Scientist: The target is a fluoroacetyl-CoA-specific thioesterase-like domain-containing protein from Marinilabiliaceae: MDTQLKPGLHLSKKFNISENDLASTLQTSKVPFAATPSLIILMERVICEMISTHVPETYTSVSAEINIKHLIPVAAGDQVSCSVHLKFVEDTKLFFDFVIFNLEEDVVAIGAHERVLVETDTY

The starting nanobody, numbered sequentially along its chain, is: QVQLVESGGGMVQPGGSLRLSCAASGFTVRDNHMSWVRRAPGKGPEWVSTIFNRRGFTSYAESVEGRFTISRDNAKNTLYLQMNSLKPEDTALYYCAKGFDFSGGSSLSYWGQGTQVTVSS

Modelled complex:
């Protein structure tokens, strides 16, 4: 598979947490803080953006593994930064590290993510 | 005044080990992300490793994982990089930095003078 995905690629993006991202809104908890699934969505979006600029349009990726430690709550109206890093490539398997920070630069969440490149038409 | 002083570099044969130290002053190492970044001859800065603030989670570049270990001694306000199984490709000027960025050149607050590591037969 011809791609421009090389170990060492990185990307960082900032996001504002909205009411729609809260665990109380998504019914994953009663607390009015960003849900763990909402942080996962942000992380996957950053990784998908990185992948999309390094592969042909006939390819996409699917999630194979998510490993996350959710350490600190984030309220609606607060900003987070998500940094992702392509750690290694094994054939069609892509392995990432990620870290999410709040405005105080504390680690909100940290973990790893595995994706698999697939041809869009055959999935 | 923020200061970072790297030490512990030297010449070593392939397969050898070195331990780098970074003495910090003007801030508390435990309360900050702390990174090692290296610059090989003719190359730009390369992020090597980070120990994150407070809880001390760590992350490593693929090229060094399993061989290098970042650590800190909060009582001495000092950062370390234990480098094992050294390769010629590890030859570089090593800097410690306050902060974190996967880009390798943007550990943003302060760079010390660096300490040279040379791995050759």
């Amino acid at each position: 598979m011809d791609t421009q995905l090389k170990p060492g690629l990185h990307l960082s993006k900032k996001f504002n947490i909205s009411e729609n991202d809260l665990a109380s809104t998504l019914q994953t908890s009663k607390v009015p803080f960003a849900a763990t699934p909402s942080l996962i969505i942000l992380m996957e979006r950053v990784i998908c953006e990185m992948i999309s600029t390094h592969v042909p349009e006939t390819y996409t990726s699917v999630s194979a593994e998510i490993n996350i430690k959710h350490l600190i709550p984030v309220a609606a109206g607060d900003q987070v930064s998500c940094s992702v890093h392509l750690k290694f490539v094994e054939d069609t398997k892509l392995f990432f590290d990620f870290v999410i920070f709040n405005l105080e630069e504390d680690v909100v969440a940290i973990g790893a993510h595995e994706r698999v490149l697939v041809e869009t038409d055959t999935y | 005044q923020v200061q970072l002083v790297e030490s512990g570099g030297g010449m070593v044969q392939p397969g050898g080990s070195l331990r780098l130290s970074c003495a910090a002053s003007g801030f508390t190492v435990r309360d900050n992300h702390m990174s090692w970044v290296r610059r090989a001859p003719g190359k730009g800065p390369e992020w090597v490793s980070t120990i994150f603030n407070r809880r001390g989670f760590t992350s490593y570049a693929e090229s060094v994982e399993g061989r290098f270990t970042i650590s800190r001694d909060n009582a001495k306000n000092t950062l370390y990089l234990q480098m094992n199984s050294l390769k010629p490709e590890d030859t570089a000027l090593y800097y410690c930095a306050k902060g974190f960025d996967f880009s390798g050149g943007s550990s943003l607050s302060y760079w010390g003078q660096g300490t040279q590591v040379t791995v050759s037969s």

All structures and binding changes here are computed predictions, not experimental observations.

What does the nanobody mutation F52Y do?

Colleague: It is predicted to diminish binding. In the binder's CDR2, Phe52 sits against a hydrophobic target patch of Val99, Phe101, Val107 and Ile110. Tyrosine adds a hydroxyl that may be costly to bury there, though the mutant has no reliable pose to confirm this. The starting design remains the incumbent, the best so far.

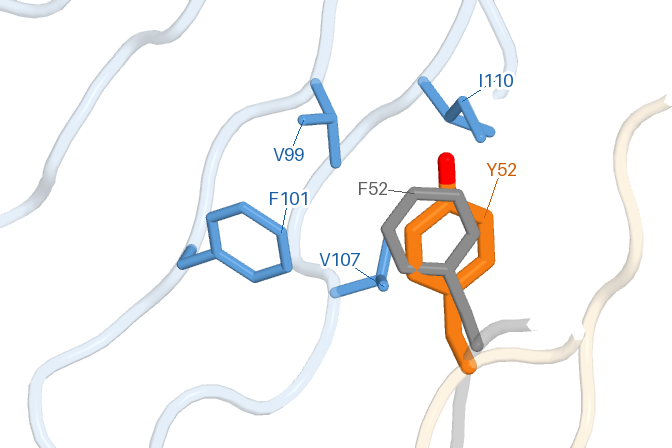
F52Y, with the old side chain gray, the new one orange, and target residues Val99, Phe101, Val107 and Ile110 blue. Only one of the repeated predictions is pictured each time, with dashes for its possible hydrogen bonds; the text counts only contacts that most of the models share.

Scientist: What about N53R, next door?

Colleague: That mutant ranks higher and becomes the incumbent. Asn53 hydrogen-bonds to the target's Asp106. Arg53 forms a salt bridge with it, lies against Glu105 and hydrogen-bonds to the backbone of Glu104. A long, positive side chain seems to suit this acidic target loop. Elsewhere, the binder's Arg54 loses its own salt bridge to Asp106, while framework Tyr60 gains a backbone hydrogen bond to the target's Lys87.

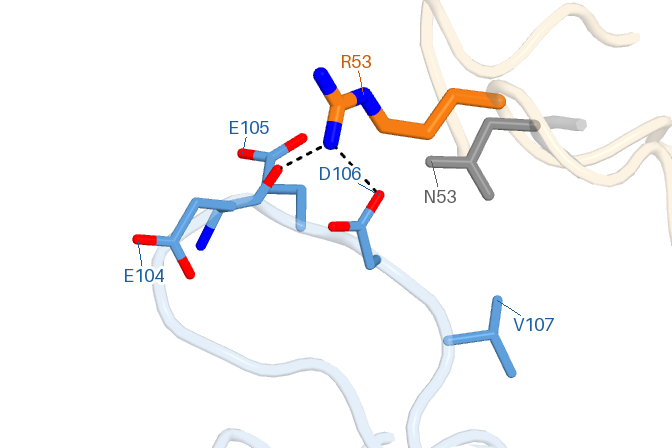
N53R beside target residues Glu104, Glu105, Asp106 and Val107.

Scientist: How does F102W in CDR3 fare?

Colleague: It is predicted to boost binding greatly and is carried forward with N53R. Phe102 contacts the target's Ser83, Val84, His85 and Asp97. Trp102 contacts His10, His85 and Asp97, and the binder's Phe57 picks up the target's Ile110. The larger indole ring probably spans these target strands better.

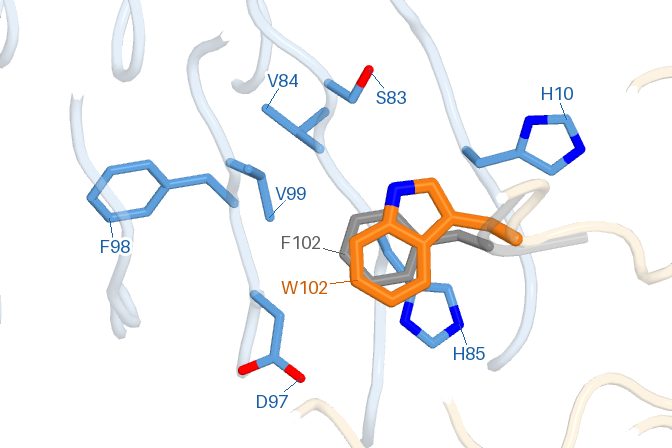
F102W with target residues His10, Ser83 to His85, and Asp97 to Val99.

Scientist: And R53G?

Colleague: A large predicted loss, so Arg53 stays. Glycine has no side chain to supply the salt bridge, hydrogen bond or packing against the target's acidic loop, and it may also loosen CDR2. This is inference, since the mutant cannot be placed on the target with confidence.

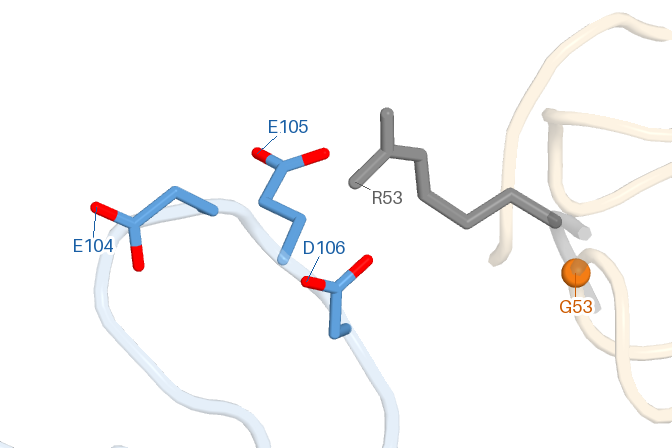
R53G near target residues Glu104, Glu105 and Asp106.

Scientist: What happens with R54K?

Colleague: Predicted binding is essentially unchanged, and the incumbent keeps Arg54. This CDR2 arginine only grazes the target's Asp106, and lysine does likewise. Exchanging one positive side chain for another at so marginal a contact appears to matter little.

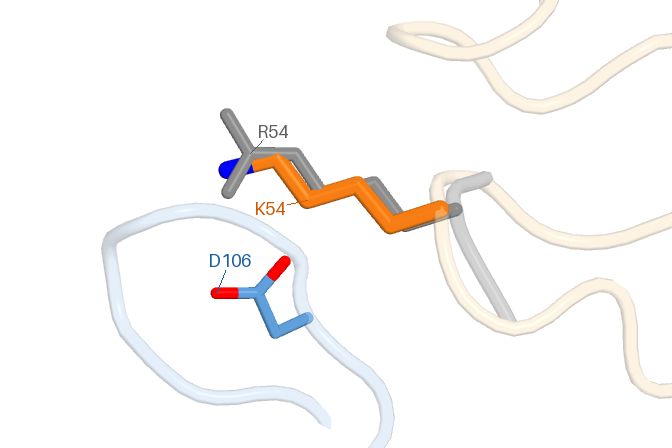
R54K beside the target's Asp106.

Scientist: What does S103H do in CDR3?

Colleague: It is expected to reduce affinity, so Ser103 is retained. Both serine and histidine rest against the target's His10, and the binder's Trp102 even gains contact with the target's Val99. The contacts don't explain this loss.

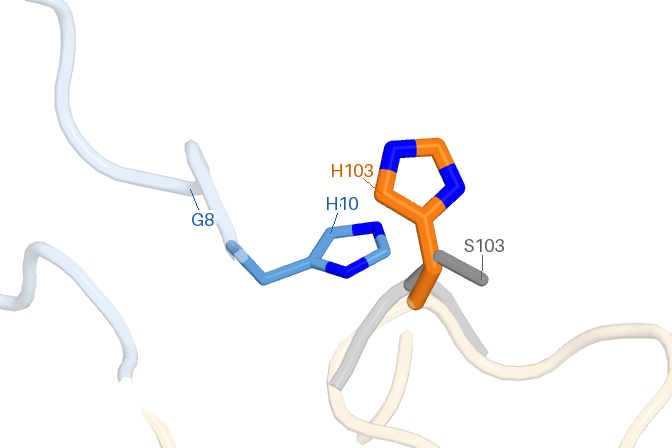
S103H with target residues Gly8 and His10.

Scientist: How about F57P in CDR2?

Colleague: It is predicted to improve binding, making N53R+F102W+F57P the incumbent. Phe57 touches the target's Leu71 and Ile110, and Pro57 keeps both while adding Val107. The binder's Arg55 also settles against the target's Ile72, and Trp102 against Val99. Proline's compact, nonpolar ring may allow a closer fit, or its restricted backbone may steady the loop.

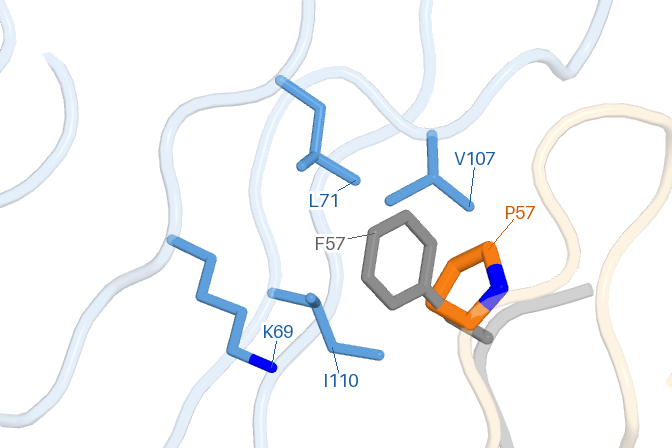
F57P among target residues Lys69, Leu71, Val107 and Ile110.

Scientist: What is the outcome for F52L?

Colleague: It ranks far lower, and Phe52 stays. No dependable pose emerges. Leucine is hydrophobic but lacks the broad, flat ring that meets the target's Val99, Phe101, Val107 and Ile110, which suggests that hydrophobicity alone isn't enough here.

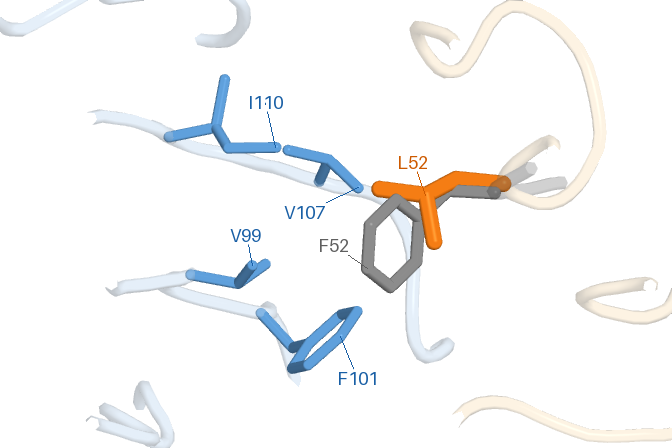
F52L with target residues Val99, Phe101, Val107 and Ile110.

Scientist: And R53Y?

Colleague: That is predicted to impair binding severely and is dropped. Tyr53 leans on the target's Asp106, but lacks arginine's salt bridge to it, the hydrogen bond to Glu104 and the contact with Glu105. The binder's Arg54 regains a salt bridge with Asp106, apparently without making up the difference.

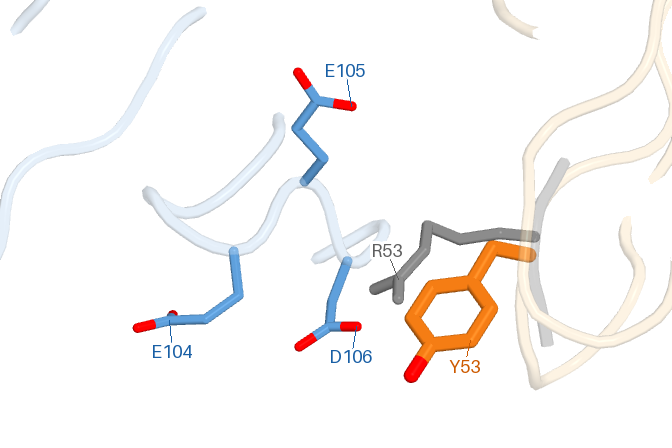
R53Y beside target residues Glu104, Glu105 and Asp106.

Scientist: Where does F52I land?

Colleague: Far lower in the ranking, so the incumbent stands. Phenylalanine's contacts with the hydrophobic patch give way to an uncertain binding mode. Isoleucine branches close to the backbone, and its shape is plausibly a poor substitute for an aromatic ring beside the target's Phe101.

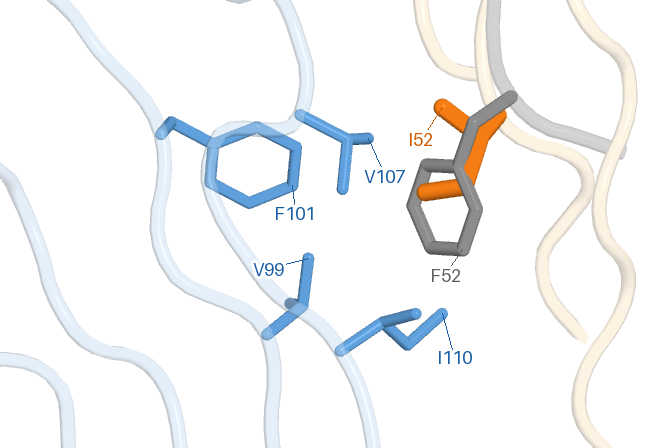
F52I near target residues Val99, Phe101, Val107 and Ile110.

Scientist: What about R55G, also in CDR2?

Colleague: It brings a predicted loss, and Arg55 is kept. Arginine lies against the target's Ile72, whereas glycine makes no lasting contact, and the binder's Phe52 also loses touch with the target's Ile110. Arginine's hydrocarbon stem can pack against nonpolar residues, so it may contribute more through that than through charge here. Glycine's flexibility could also play a part.

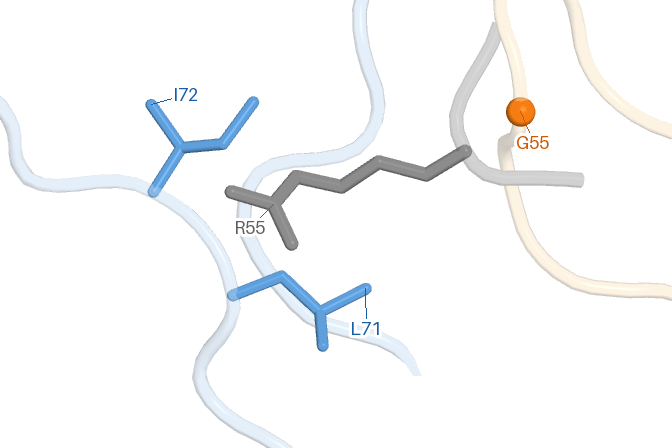
R55G with target residues Leu71 and Ile72.

Scientist: What does H33M do in CDR1?

Colleague: It is expected to reduce affinity sharply, so His33 remains. Histidine contacts the target's Phe101 and Glu105 and hydrogen-bonds to the Glu105 backbone. The mutant binds in a shifted pose, with Met33 against the target's His10. Binder residues Phe52, Arg55 and Tyr60 lose their respective contacts with Ile110, Ile72 and Lys87. Histidine's combination of a ring and a hydrogen bond may help orient the whole nanobody.

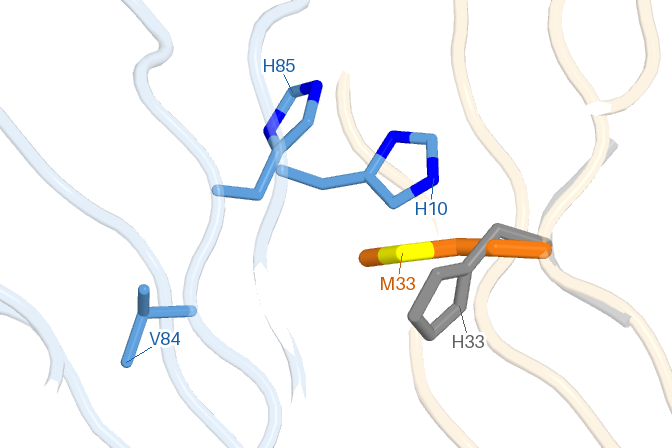
H33M with target residues His10, Val84 and His85, the old binder laid onto the new pose.

Scientist: How does R54N compare?

Colleague: It ranks about level with the incumbent and isn't adopted. Asn54 hydrogen-bonds to the target's Asp106, which arginine only brushes. However, the binder's Phe52 and Arg55 lose contact with the target's Ile110 and Ile72, respectively, so the changes may cancel.

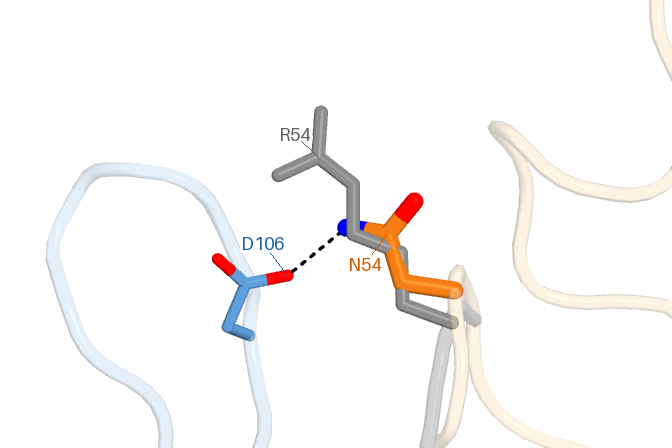
R54N next to the target's Asp106.

Scientist: And S103Q?

Colleague: No appreciable change in binding is predicted, so Ser103 stays. Glutamine keeps serine's contact with the target's His10 and adds a hydrogen bond to it. That bond may only repay the cost of shedding water and immobilizing a longer side chain.

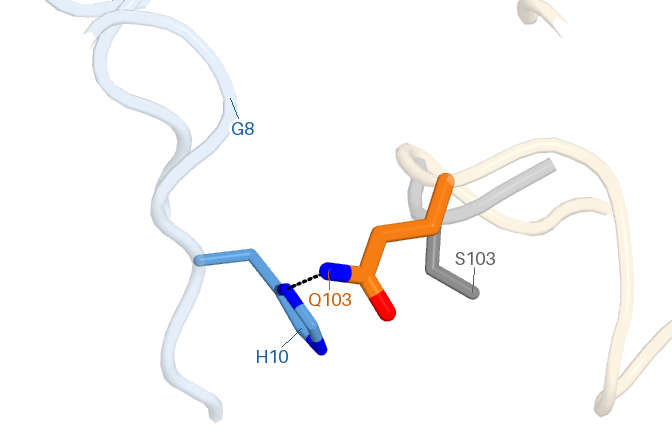
S103Q near target residues Gly8 and His10.

Scientist: What happens with W102H?

Colleague: It is predicted to diminish binding greatly, and Trp102 is retained. In the incumbent, tryptophan covers the target's His10, Ser83, Val84, His85, Asp97, Phe98 and Val99. Histidine reaches only His85. Its smaller, more polar ring seems unable to cover this broad surface.

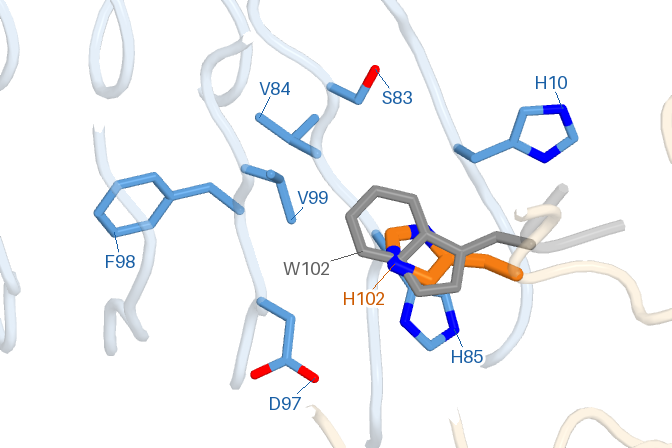
W102H with target residues His10, Ser83 to His85, and Asp97 to Val99.

Scientist: How does R53T fare?

Colleague: The mutant ranks far lower, leaving Arg53 in place. Short, neutral threonine merely skims the target's Glu105 and Asp106, without arginine's salt bridge or hydrogen bond. The pose shifts, and the binder's Arg55 and Tyr60 lose their links to the target's Ile72 and Lys87. Reach and positive charge together probably explain why arginine outranks asparagine, glycine, tyrosine and threonine.

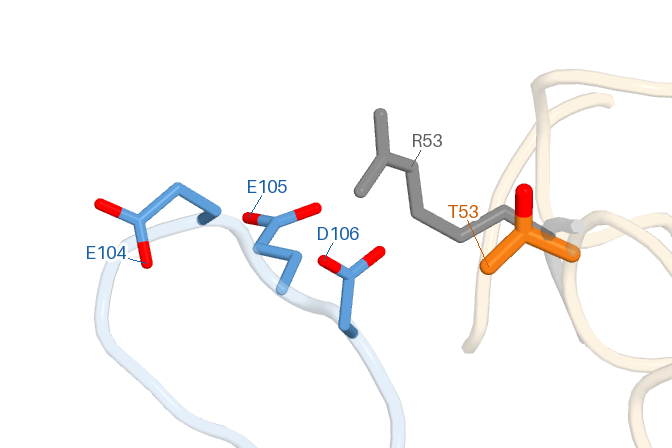
R53T beside target residues Glu104, Glu105 and Asp106.

Scientist: What about F52S?

Colleague: The predicted loss is large, and Phe52 stays. There is no trustworthy pose to inspect, but a small, polar serine would presumably leave bare much of the hydrophobic patch that phenylalanine covers.

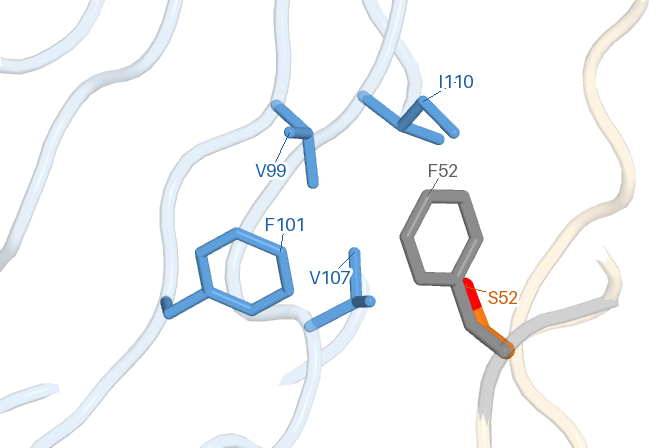
F52S laid onto the earlier design's pose, with target residues Val99, Phe101, Val107 and Ile110.

Scientist: And R54E?

Colleague: It is predicted to impair binding severely, so the incumbent holds. Arg54 has only a glancing contact with the target's Asp106, yet the glutamate mutant has no convincing pose. Since positive lysine and neutral asparagine are both tolerated, repulsion from the target's acidic loop is a likely reason.

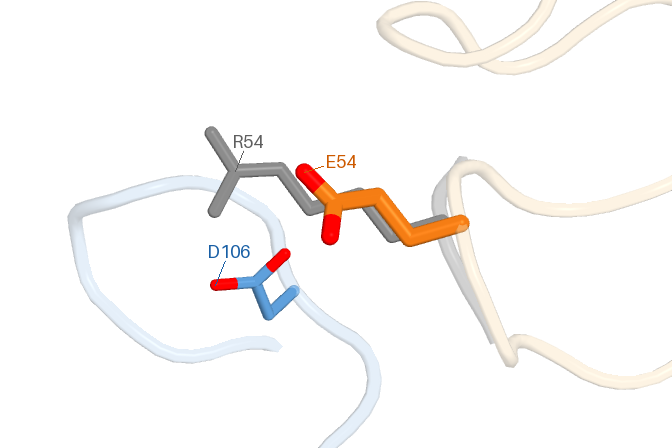
R54E laid onto the earlier design's pose, with the target's Asp106.

Scientist: Which design comes out best overall?

Colleague: N53R+F57P+F102W, which ranks far higher than the start and has a confidently predicted interface. Its sequence is: QVQLVESGGGMVQPGGSLRLSCAASGFTVRDNHMSWVRRAPGKGPEWVSTIFRRRGPTSYAESVEGRFTISRDNAKNTLYLQMNSLKPEDTALYYCAKGFDWSGGSSLSYWGQGTQVTVSS

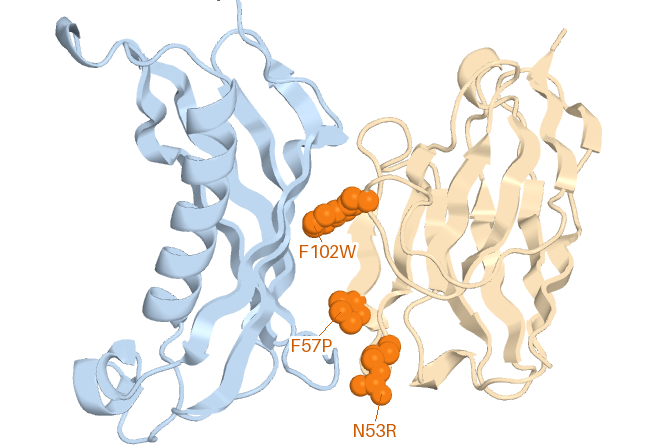
The whole final complex, with the target pale blue, the binder pale orange, and the side chains changed by N53R+F57P+F102W as orange spheres.

Scientist: What does this target want from a binder?

Colleague: The predictions favor two aromatic anchors and a grip on the acidic loop. One anchor is the binder's Phe52, on the target's Val99, Phe101, Val107 and Ile110. Tyrosine ranks lower there, and leucine, isoleucine and serine far lower. The other is Trp102, whose large ring spreads over the target strands bearing His10, His85 and Asp97 and far outranks phenylalanine or histidine.

For the target loop from Glu104 to Asp106, they favor the binder's long, positive Arg53, together with His33, which hydrogen-bonds to the loop's backbone and rests on Phe101. Around these, compact Pro57 and long Arg55 supply packing near the target's Leu71 and Ile72. The binder's Phe100 also meets Phe101, and framework Tyr60, Glu62 and Glu65 engage the target's Lys87, though no mutant tests those positions.

Binder positions 54 and 103 allow some variation, but added hydrogen bonds there bring no predicted gain. The predictions argue against a negative charge at 54, histidine at 103, methionine at 33, glycine at 55, neutral replacements at 53, and smaller side chains at either aromatic anchor.